# Remodelling an antibody Fv against a Bacillus DUF3846 protein

The surface this antibody covers is mostly beta strand, running out toward the C-terminal tail of the target, a DUF3846 domain-containing protein from Bacillus. It mixes exposed hydrophobic side chains with charged ones. Every structure and binding outcome here is a computational prediction, not a measurement.

Target: MKKAILVNHQNNRIIELPSTLQERQKLVGADFLNVLRLSNNIDIWYDDEGANKQLDYLSEITEPNGDKHVLFGNYFVTSVNDEGETIGLSEEQIKYFSTFGYRVWKKHK

Starting Fv: VH: QVQLVQSGAEVKKPGSSVKVSCKASGGFFDDDDETFSWVRQAPGQGLEWMGGIFPRYGATNYAQKFQGRVTITADESTSTAYMELSSLRSEDTAVYYCAREGPGYYLDVWGQGTTVTVSS VL: DIQMTQSPSSVSTSVGDRVTITCRASQDISKTFAWYQQKPGKAPKLLIYDATKLQSGVPSRFSGSGSGTDFTLTISTLQPEDFATYYCQQYNSDGYTFGGGTKVDIK

Predicted structure:
């Protein structure tokens, strides 16, 4: 089973990574996905247009090394192999991601 | 080099509100995604985080204890953040600090503090 | 919220002594952990971030160690200017929390 982590502003959960692009887009409600490549072969997949939507919140994640990243909307986390192919997370990678800092910011309307 | 300069001491009655300002110098609000926190310290007590602001996005988060009583805002044109605490009680007597969050949310630059005294 | 249990609450000590202060997090916070020094009437000052990294201008007699749940601040040879209160802090997730503080006083 290819494991991924699906994250929203309230929680995260382990899921089976869908095999098709369309199914992956639906995970985060995106027409276009973009990828943020992090240390330890961790990929964060997010809505490429999320910053232009009027969402009520944004998320910040912090790698253990202190690097911060801003994400708009839901996102999902996968691994990547040396060929650049998306693969499922290992148990070590799931543990590693669980040590990231995260912060939810609410936008005023 | 960033410096944070806060507004002067305040004496308030119970039930009123206080608004503390924090002016940053040294070029924050440029391409850096800087965030700022408000932390208070009652006399003889430890440090207590109240909430923070992400000025570029006008976004805030608040400690659950202060949700509903605290409002944090920023004015990018003047490089100034504000914290307003309403429905003041004597327990709100404290020094209020603003601080810049480093890349990992640690607080690397602190304002000088603003003493707020709530008494009848 | 993540609870930070700091000990001891105070220590009486002499110039030249080795001082050790500990902090325990209620859950694994990796190295998203800092130490602050505060002198009376002054704002806190960052000493150590990411559990082990010295902030610029902090003397090398200060060191931090730990990861996960258990963290230690060590002052190898206490100097007169080190009498102060020290606070730990977690910044792993929303709702920053501080330890209760450790007052380091002259014996």
């Amino acid at each position: 089973m290819k494991k991924a982590i699906l994250v929203n502003h309230q929680n995260n959960r382990i899921i089976e990574l869908p095999s098709t692009l369309q199914e992956r887009q639906k995970l985060v409600g995106a027409d276009f996905l973009n990828v943020l490549r992090l240390s330890n072969n961790i990929d964060i997949w997010y809505d490429d247009e999320g910053a232009n939507k009027q969402l009520d919140y944004l998320s910040e994640i912090t790698e253990p090394n202190g690097d911060k990243h801003v994400l708009f909307g839901n996102y999902f986390v996968t691994s990547v192999n040396d060929e650049g192919e998306t693969i499922g997370l290992s148990e070590e990678q799931i543990k590693y991601f669980s040590t990231f800092g995260y912060r939810v910011w609410k936008k005023h309307k | 080099q960033v410096q944070l300069v806060q507004s002067g001491a305040e004496v308030k009655k119970p039930g009123s509100s206080v608004k503390v300002s924090c002016k940053a110098s040294g070029g924050f609000f440029d391409d850096d995604d800087e965030t700022f926190s408000w932390v208070r310290q009652a006399p003889g007590q430890g440090l207590e985080w109240m909430g923070g602001i992400f000025p570029r996005y006008g976004a805030t988060n608040y400690a659950q204890k202060f949700q509903g009583r605290v409002t944090i805002t920023a004015d990018e044109s003047t490089s100034t953040a504000y914290m307003e605490l309403s429905s003041l009680r004597s327990e709100d007597t404290a020094v209020y600090y603003c601080a810049r969050e480093g890349p990992g949310y640690y607080l690397d630059v602190w304002g000088q503090g603003t003493t707020v005294t709530v008494s009848s | 919220d993540i609870q930070m249990t700091q000990s001891p609450s105070s220590v009486s000590t002499s110039v030249g002594d080795r001082v050790t202060i500990t902090c325990r997090a209620s859950q694994d916070i990796s190295k998203t952990f800092a130490w602050y020094q505060q002198k009376p009437g002054k704002a806190p000052k960052l000493l150590i971030y990411d559990a082990t990294k010295l902030q610029s201008g902090v003397p090398s007699r200060f060191s931090g160690s730990g990861s996960g749940t258990d963290f230690t601040l060590t002052i190898s040879t206490l100097q007169p200017e080190d009498f102060a209160t020290y606070y730990c802090q977690q910044y792993n997730s929303d709702g920053y929390t501080f330890g209760g503080g450790t007052k380091v006083d002259i014996k």

H: and L: mark the antibody's heavy and light chains, each numbered sequentially; unprefixed residues belong to the target. Each step is compared with the baseline, the best design so far.

## Step 1: L:S30F and L:Y96W

L:Ser30 in CDR-L1 grazes Pro64 and Thr99, while L:Tyr96 in CDR-L3 lies against Arg103 and hydrogen bonds to it. With both replacements, the target is predicted to be engaged about as well as before, so the baseline stays.

The phenylalanine rests on Pro64 and Thr99, and the tryptophan covers Arg103 without the hydrogen bond. Added packing may offset that loss, or neither may matter much.

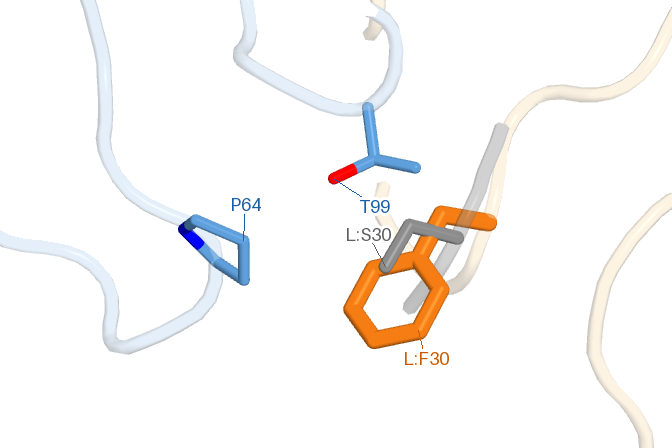
L:S30F beside Pro64 and Thr99, with the old side chain gray, the new one orange and target residues blue. The close-ups each come from a single predicted structure, whose polar contacts are dashed; only those that persist from model to model count as bonds in the text.

## Step 2: H:A59E and H:N61D

In CDR-H2, H:Ala59 sits against Trp105 and Lys107, and H:Asn61 also meets Trp105. The pair is a large predicted regression and is dropped.

The complex cannot be placed reliably, so there are no new contacts to read. Two carboxylates beside an indole could be costly to desolvate, even with lysines nearby.

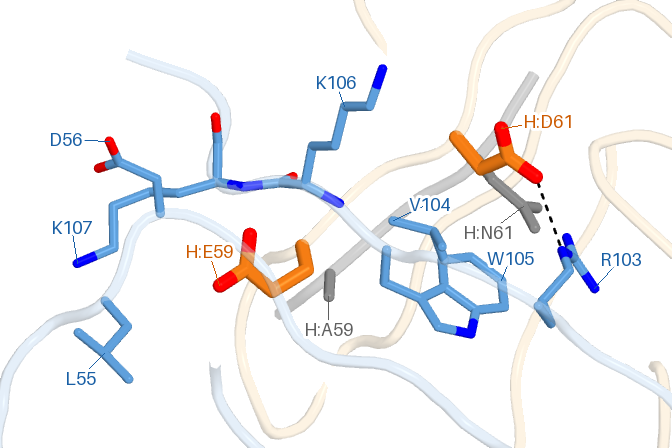
H:A59E and H:N61D with Asp56 and the stretch from Arg103 to Lys107.

## Step 3: H:G58D and H:P103K

H:Gly58 only brushes Lys106, Lys107 and His108, and H:Pro103 in CDR-H3 is similarly loose against Gly66 and Lys68. In silico this looks like an upgrade, and it becomes the baseline.

H:Asp58 makes a main-chain hydrogen bond with His108 and a salt bridge to Lys109. H:Lys103 stays peripheral, but H:Tyr105 gains packing and a hydrogen bond at Thr62. An acid plausibly suits the basic tail, though the salt bridge does not persist in later baselines and either replacement could be responsible.

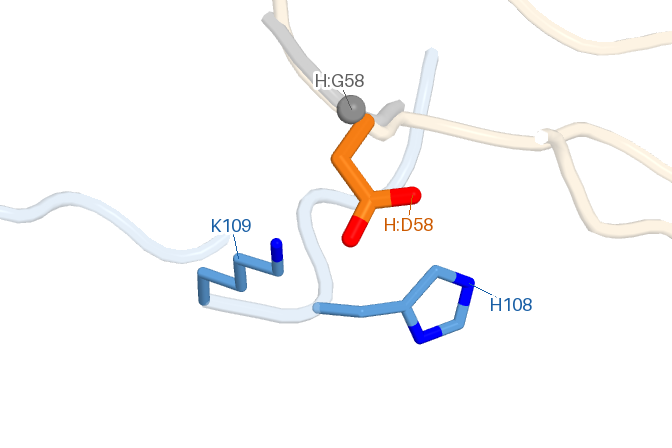
H:G58D beside His108 and Lys109.

## Step 4: H:G104R and H:Y105W

H:Gly104 hardly reaches Gly66 and Lys68. H:Tyr105 hydrogen bonds to Glu60 and Thr62 and lies across them, Lys68 and Arg103. These replacements probably improve binding, and both are carried forward.

H:Arg104 settles against Gly66 and bonds to its backbone. H:Trp105 keeps a hydrogen bond to Glu60 and extends the packing to Gly101 and Tyr102. The indole seems to bridge the strands more fully, although the arginine may share the credit.

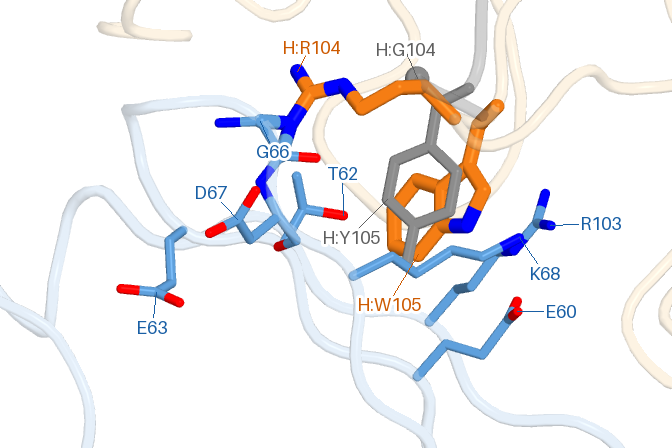
H:Y105W and H:G104R among Glu60, Thr62, Gly66, Lys68 and Arg103.

## Step 5: H:F54L and L:N92Y

H:Phe54 in CDR-H2 covers Leu58, Glu60, Val70 and Trp105; L:Asn92 pairs with Tyr102, backbone to backbone. Modelled binding is worse, and the baseline stands.

The leucine retains only Leu58 and Trp105. The tyrosine lies along Thr99, Phe100 and Gly101 and bonds to the Thr99 backbone, but loses the Tyr102 pairing. Either loss could outweigh those new contacts.

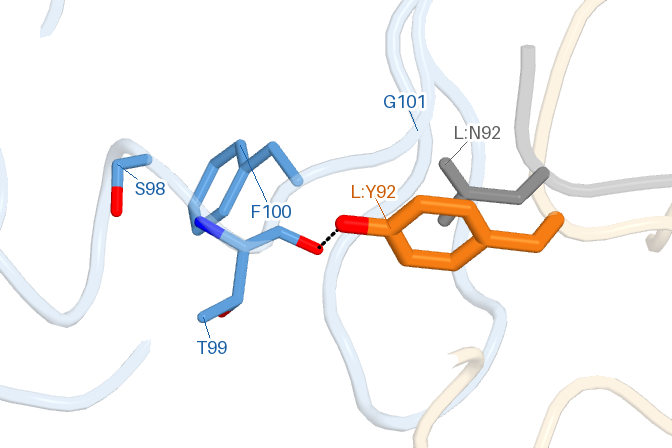
L:N92Y beside Thr99, Phe100 and Gly101.

## Step 6: H:D58L and H:A59L

H:Asp58 holds the His108 backbone, and H:Ala59 fits against Trp105 and Lys107. With leucine at both, the target is predicted to be engaged less well, so neither is kept.

H:Leu59 adds contacts with Tyr57, Leu58 and Lys106, while H:Leu58 loses any consistent contact. Extra bulk at H:59 may lever its neighbor off the tail.

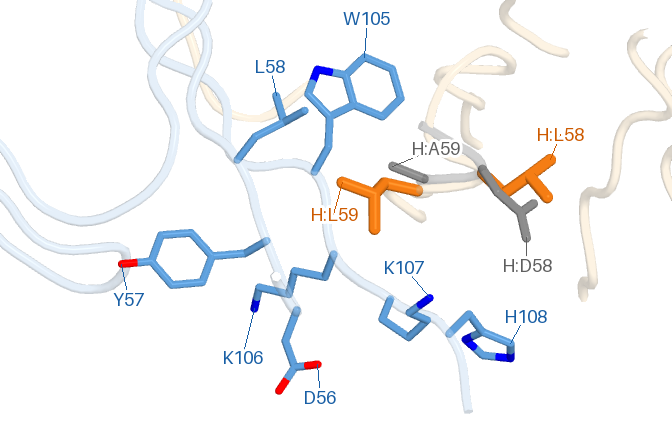
H:A59L and H:D58L with Tyr57, Leu58 and the stretch from Trp105 to His108.

## Step 7: H:G52L and H:F54L

H:Gly52 lies at the fringe of Trp105, near H:Phe54 and its patch of Leu58, Glu60, Val70 and Trp105. The model shows a large regression, and the pair is discarded.

Both leucines contact only Trp105, with even Leu58 now lost. A side chain at H:52 probably crowds the tryptophan and keeps the loop from seating.

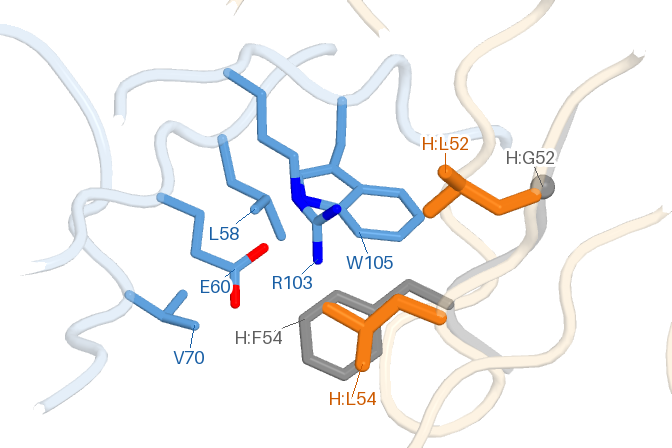
H:F54L and H:G52L near Leu58, Glu60, Val70 and Trp105.

## Step 8: H:D58V and L:N92L

H:Asp58 and L:Asn92 make main-chain hydrogen bonds to His108 and Tyr102, respectively. Computationally this looks like a wash, leaving the baseline unchanged.

Both bonds survive, which suggests these positions contribute mainly through their backbones. It also shows that a hydrophobic residue can be tolerated at H:58, shifting suspicion in step 6 toward H:A59L.

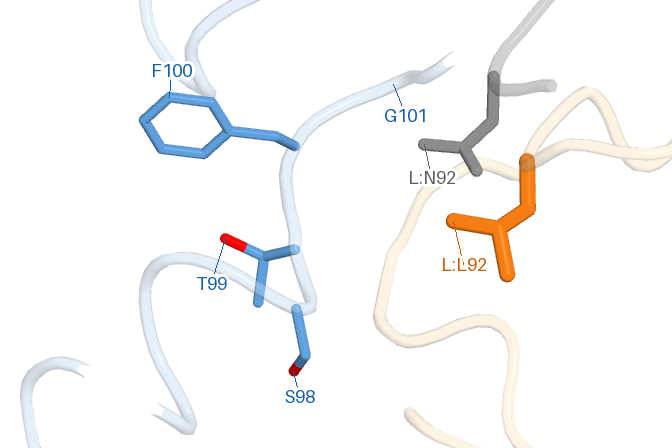
L:N92L near Thr99, Phe100 and Gly101.

## Step 9: H:I53F and L:Y96F

H:Ile53 is marginal to Trp105, and L:Tyr96 hydrogen bonds to Arg103. The replacements are predicted to improve binding and enter the baseline.

H:Phe53 remains marginal. L:Phe96 lies against Arg103, which gains a salt bridge to L:Asp94. Removing the hydroxyl may free the arginine for a charged partner. Tryptophan also gave up that hydrogen bond without a net gain, so ring size may matter, or H:Phe53 may help indirectly.

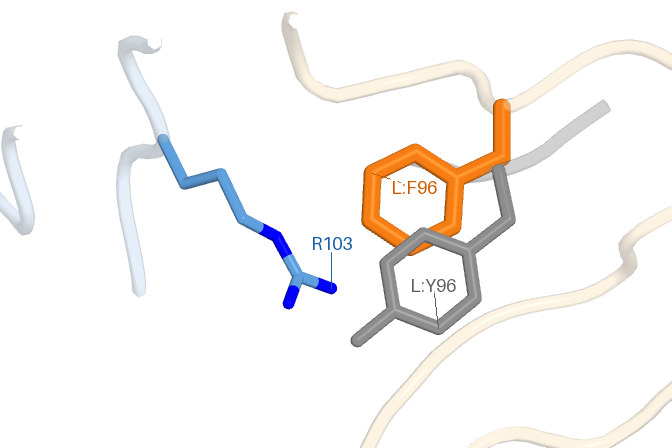
L:Y96F beside Arg103.

## Step 10: H:F54L and L:D94S

H:Phe54 now covers Leu58, Glu60 and Trp105. L:Asp94 lies against Arg103, forms the salt bridge, and bonds to the backbones of Tyr102 and Val104. Predicted binding is worse, and both replacements are set aside.

Serine preserves the hydrogen bonds but lets go of Arg103, while leucine loses Glu60. Lost charge pairing and reduced coverage are both plausible costs.

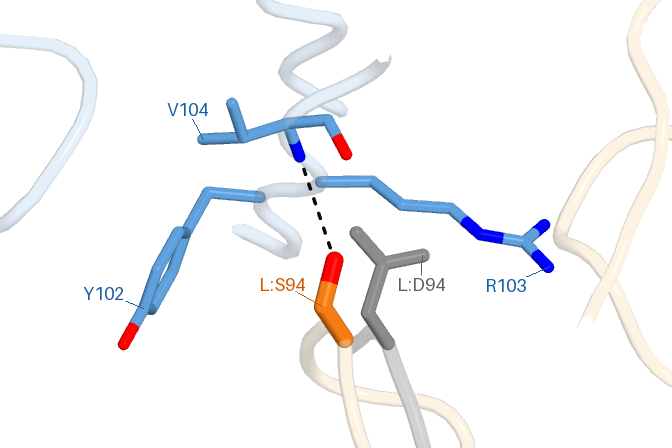
L:D94S with Tyr102, Arg103 and Val104.

## Step 11: L:S30V and L:S93L

L:Ser30 skims Pro64 and Thr99, and L:Ser93 skims Tyr102 and Arg103. The target is engaged about equally well in the model, so the serines stay.

Valine meets Thr99 and leucine meets Tyr102. As in step 1, extra hydrophobic contact along this edge seems to buy little.

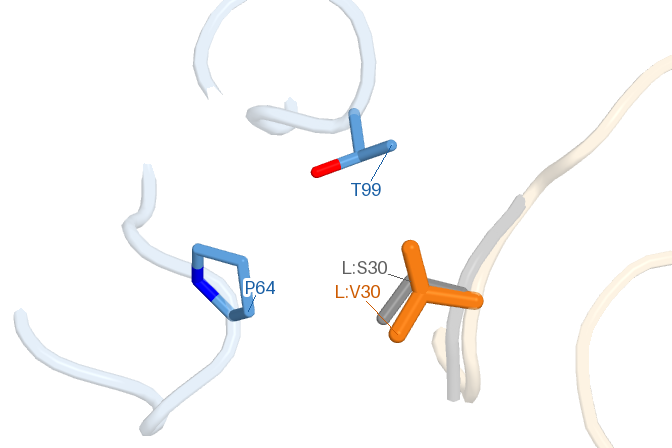
L:S30V near Pro64 and Thr99.

## Step 12: H:G52V and L:F96L

H:Gly52 has only glancing contact with Trp105, and L:Phe96 rests on Arg103. The prediction is a regression, and the baseline holds.

Valine presses on Arg103 and Trp105, while leucine scarcely reaches Arg103. H:Asn61 and H:Arg104 gain contacts, but H:Phe54 loses Leu58 and Glu60, and the L:Asp94 salt bridge disappears. This fits crowding at H:52 again, perhaps compounded by losing the ring that supports the arginine.

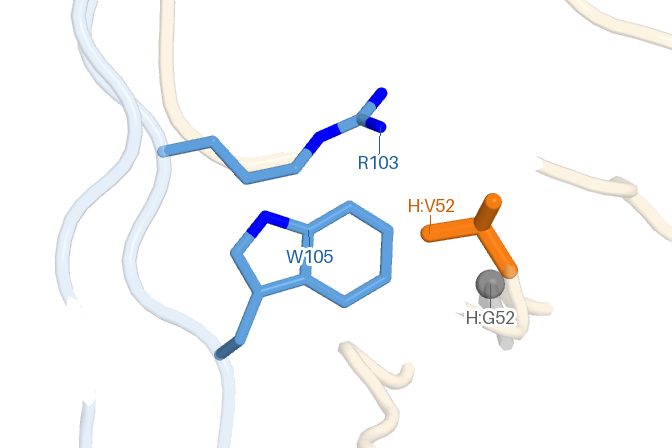
H:G52V beside Arg103 and Trp105.

## Step 13: H:F54L and L:N92G

H:Phe54 spans Leu58, Glu60 and Trp105, and L:Asn92 pairs with the Tyr102 backbone. In silico this looks like a downgrade and is not retained.

Glycine keeps the pairing, but leucine loses Glu60 and H:Tyr57 slips off Val70. Since L:92 tolerated leucine earlier, H:F54L is the likelier cause, although glycine's flexibility could contribute.

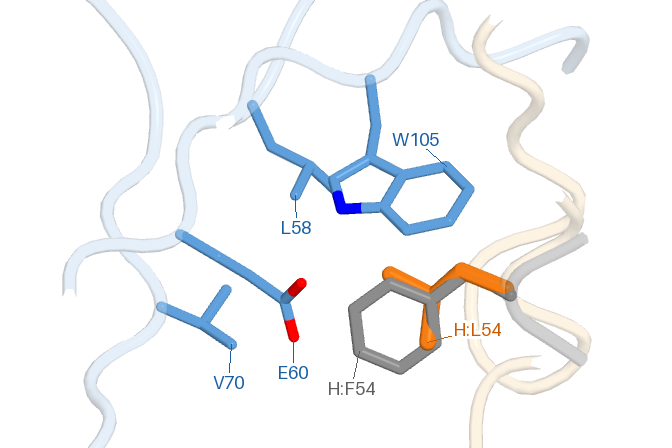
H:F54L among Leu58, Glu60, Val70 and Trp105.

## Step 14: H:T60V and H:K103Q

H:Thr60 pairs with the Lys106 backbone and both touches and hydrogen bonds to His108. H:Lys103 bonds to Lys68 through its own backbone. These replacements probably make little difference to binding, and the baseline is kept.

Both main-chain bonds remain, and valine still touches His108 without the hydrogen bond. Neither the hydroxyl nor the positive charge appears essential.

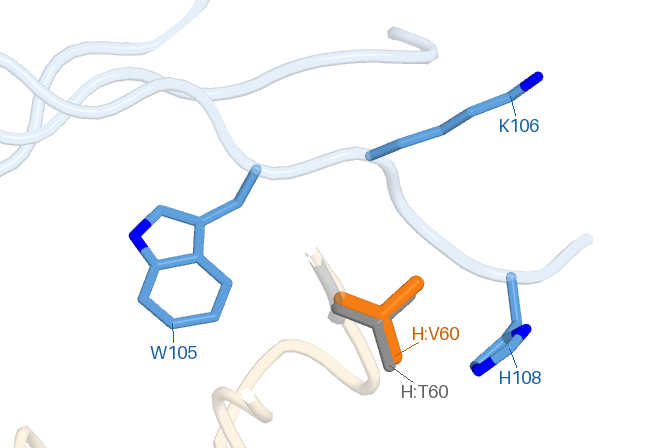
H:T60V with Trp105, Lys106 and His108.

## Step 15: H:F54L and H:D58E

H:Phe54 sits over Leu58, Glu60 and Trp105, while H:Asp58 holds the His108 backbone. Computed binding is worse, so the pair is left behind.

Glutamate keeps that bond and reaches Lys109; leucine again loses Glu60. With the acid conserved, the missing aromatic ring is the simpler explanation.

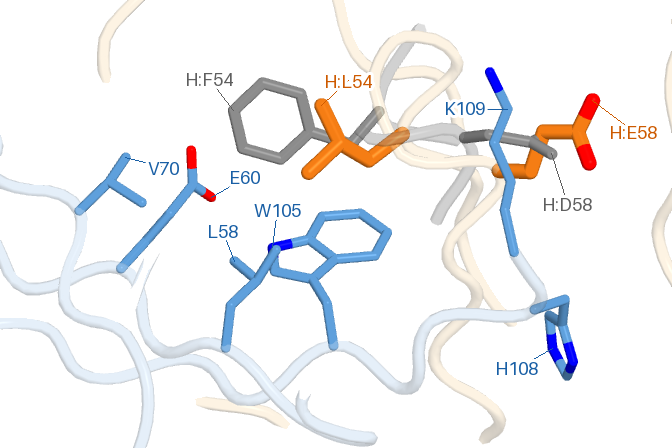
H:D58E and H:F54L with Leu58, Glu60, Trp105, His108 and Lys109.

## Step 16: H:N61Y and H:R104V

H:Asn61 touches Trp105 and bonds to the Val104 backbone. H:Arg104 lies on Gly66 and bonds to the backbones of Asn65 and Gly66. With these replacements, predicted engagement is far worse, and neither is adopted.

Valine still touches Gly66 but loses the hydrogen bonds. Tyrosine trades the Val104 bond for contact with Arg103, and L:Asp94 loses both Arg103 and Val104. The bulky ring may displace that aspartate, so the damage probably spans both chains.

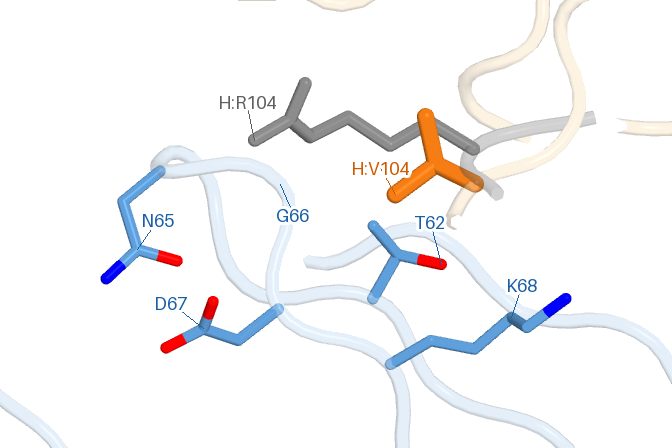
H:R104V near Thr62, Asn65, Gly66 and Lys68.

## The resulting design

The best design is the step 9 baseline, carrying H:I53F, H:G58D, H:P103K, H:G104R, H:Y105W and L:Y96F. It is predicted to bind far better than the start, with a confidently modelled interface.

Final Fv: VH: QVQLVQSGAEVKKPGSSVKVSCKASGGFFDDDDETFSWVRQAPGQGLEWMGGFFPRYDATNYAQKFQGRVTITADESTSTAYMELSSLRSEDTAVYYCAREGKRWYLDVWGQGTTVTVSS VL: DIQMTQSPSSVSTSVGDRVTITCRASQDISKTFAWYQQKPGKAPKLLIYDATKLQSGVPSRFSGSGSGTDFTLTISTLQPEDFATYYCQQYNSDGFTFGGGTKVDIK

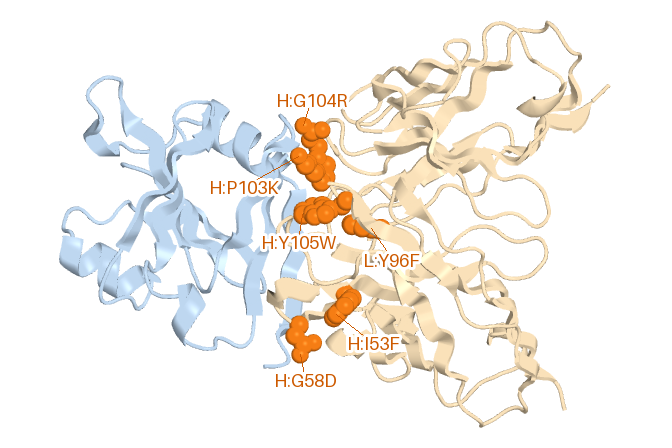
The final complex, with the target pale blue, the binder pale orange and side chains that differ from the start as orange spheres.

## What this target wants

The predictions favor aromatic coverage of the strands: phenylalanine at H:54 over Leu58, Glu60 and Trp105, and tryptophan at H:105 reaching from Glu60 to Arg103. They favor acids around Arg103, at H:101 and L:94, with phenylalanine alongside at L:96, and a long hydrogen-bond donor such as arginine at H:104 for the Asn65–Gly66 backbone. Because replacements came in pairs, these individual assignments remain inferences.

Main-chain bonds from H:58, H:60, H:103 and L:92 appear to matter more than the side chains there, and added hydrophobic bulk at L:30 or L:93 brings no evident gain. Around Trp105, the models prefer glycine at H:52, alanine at H:59 and asparagine at H:61. Avoid bulk at those positions, paired acids at H:59 and H:61, and leucine at H:54, which accompanies weaker predicted binding every time it appears.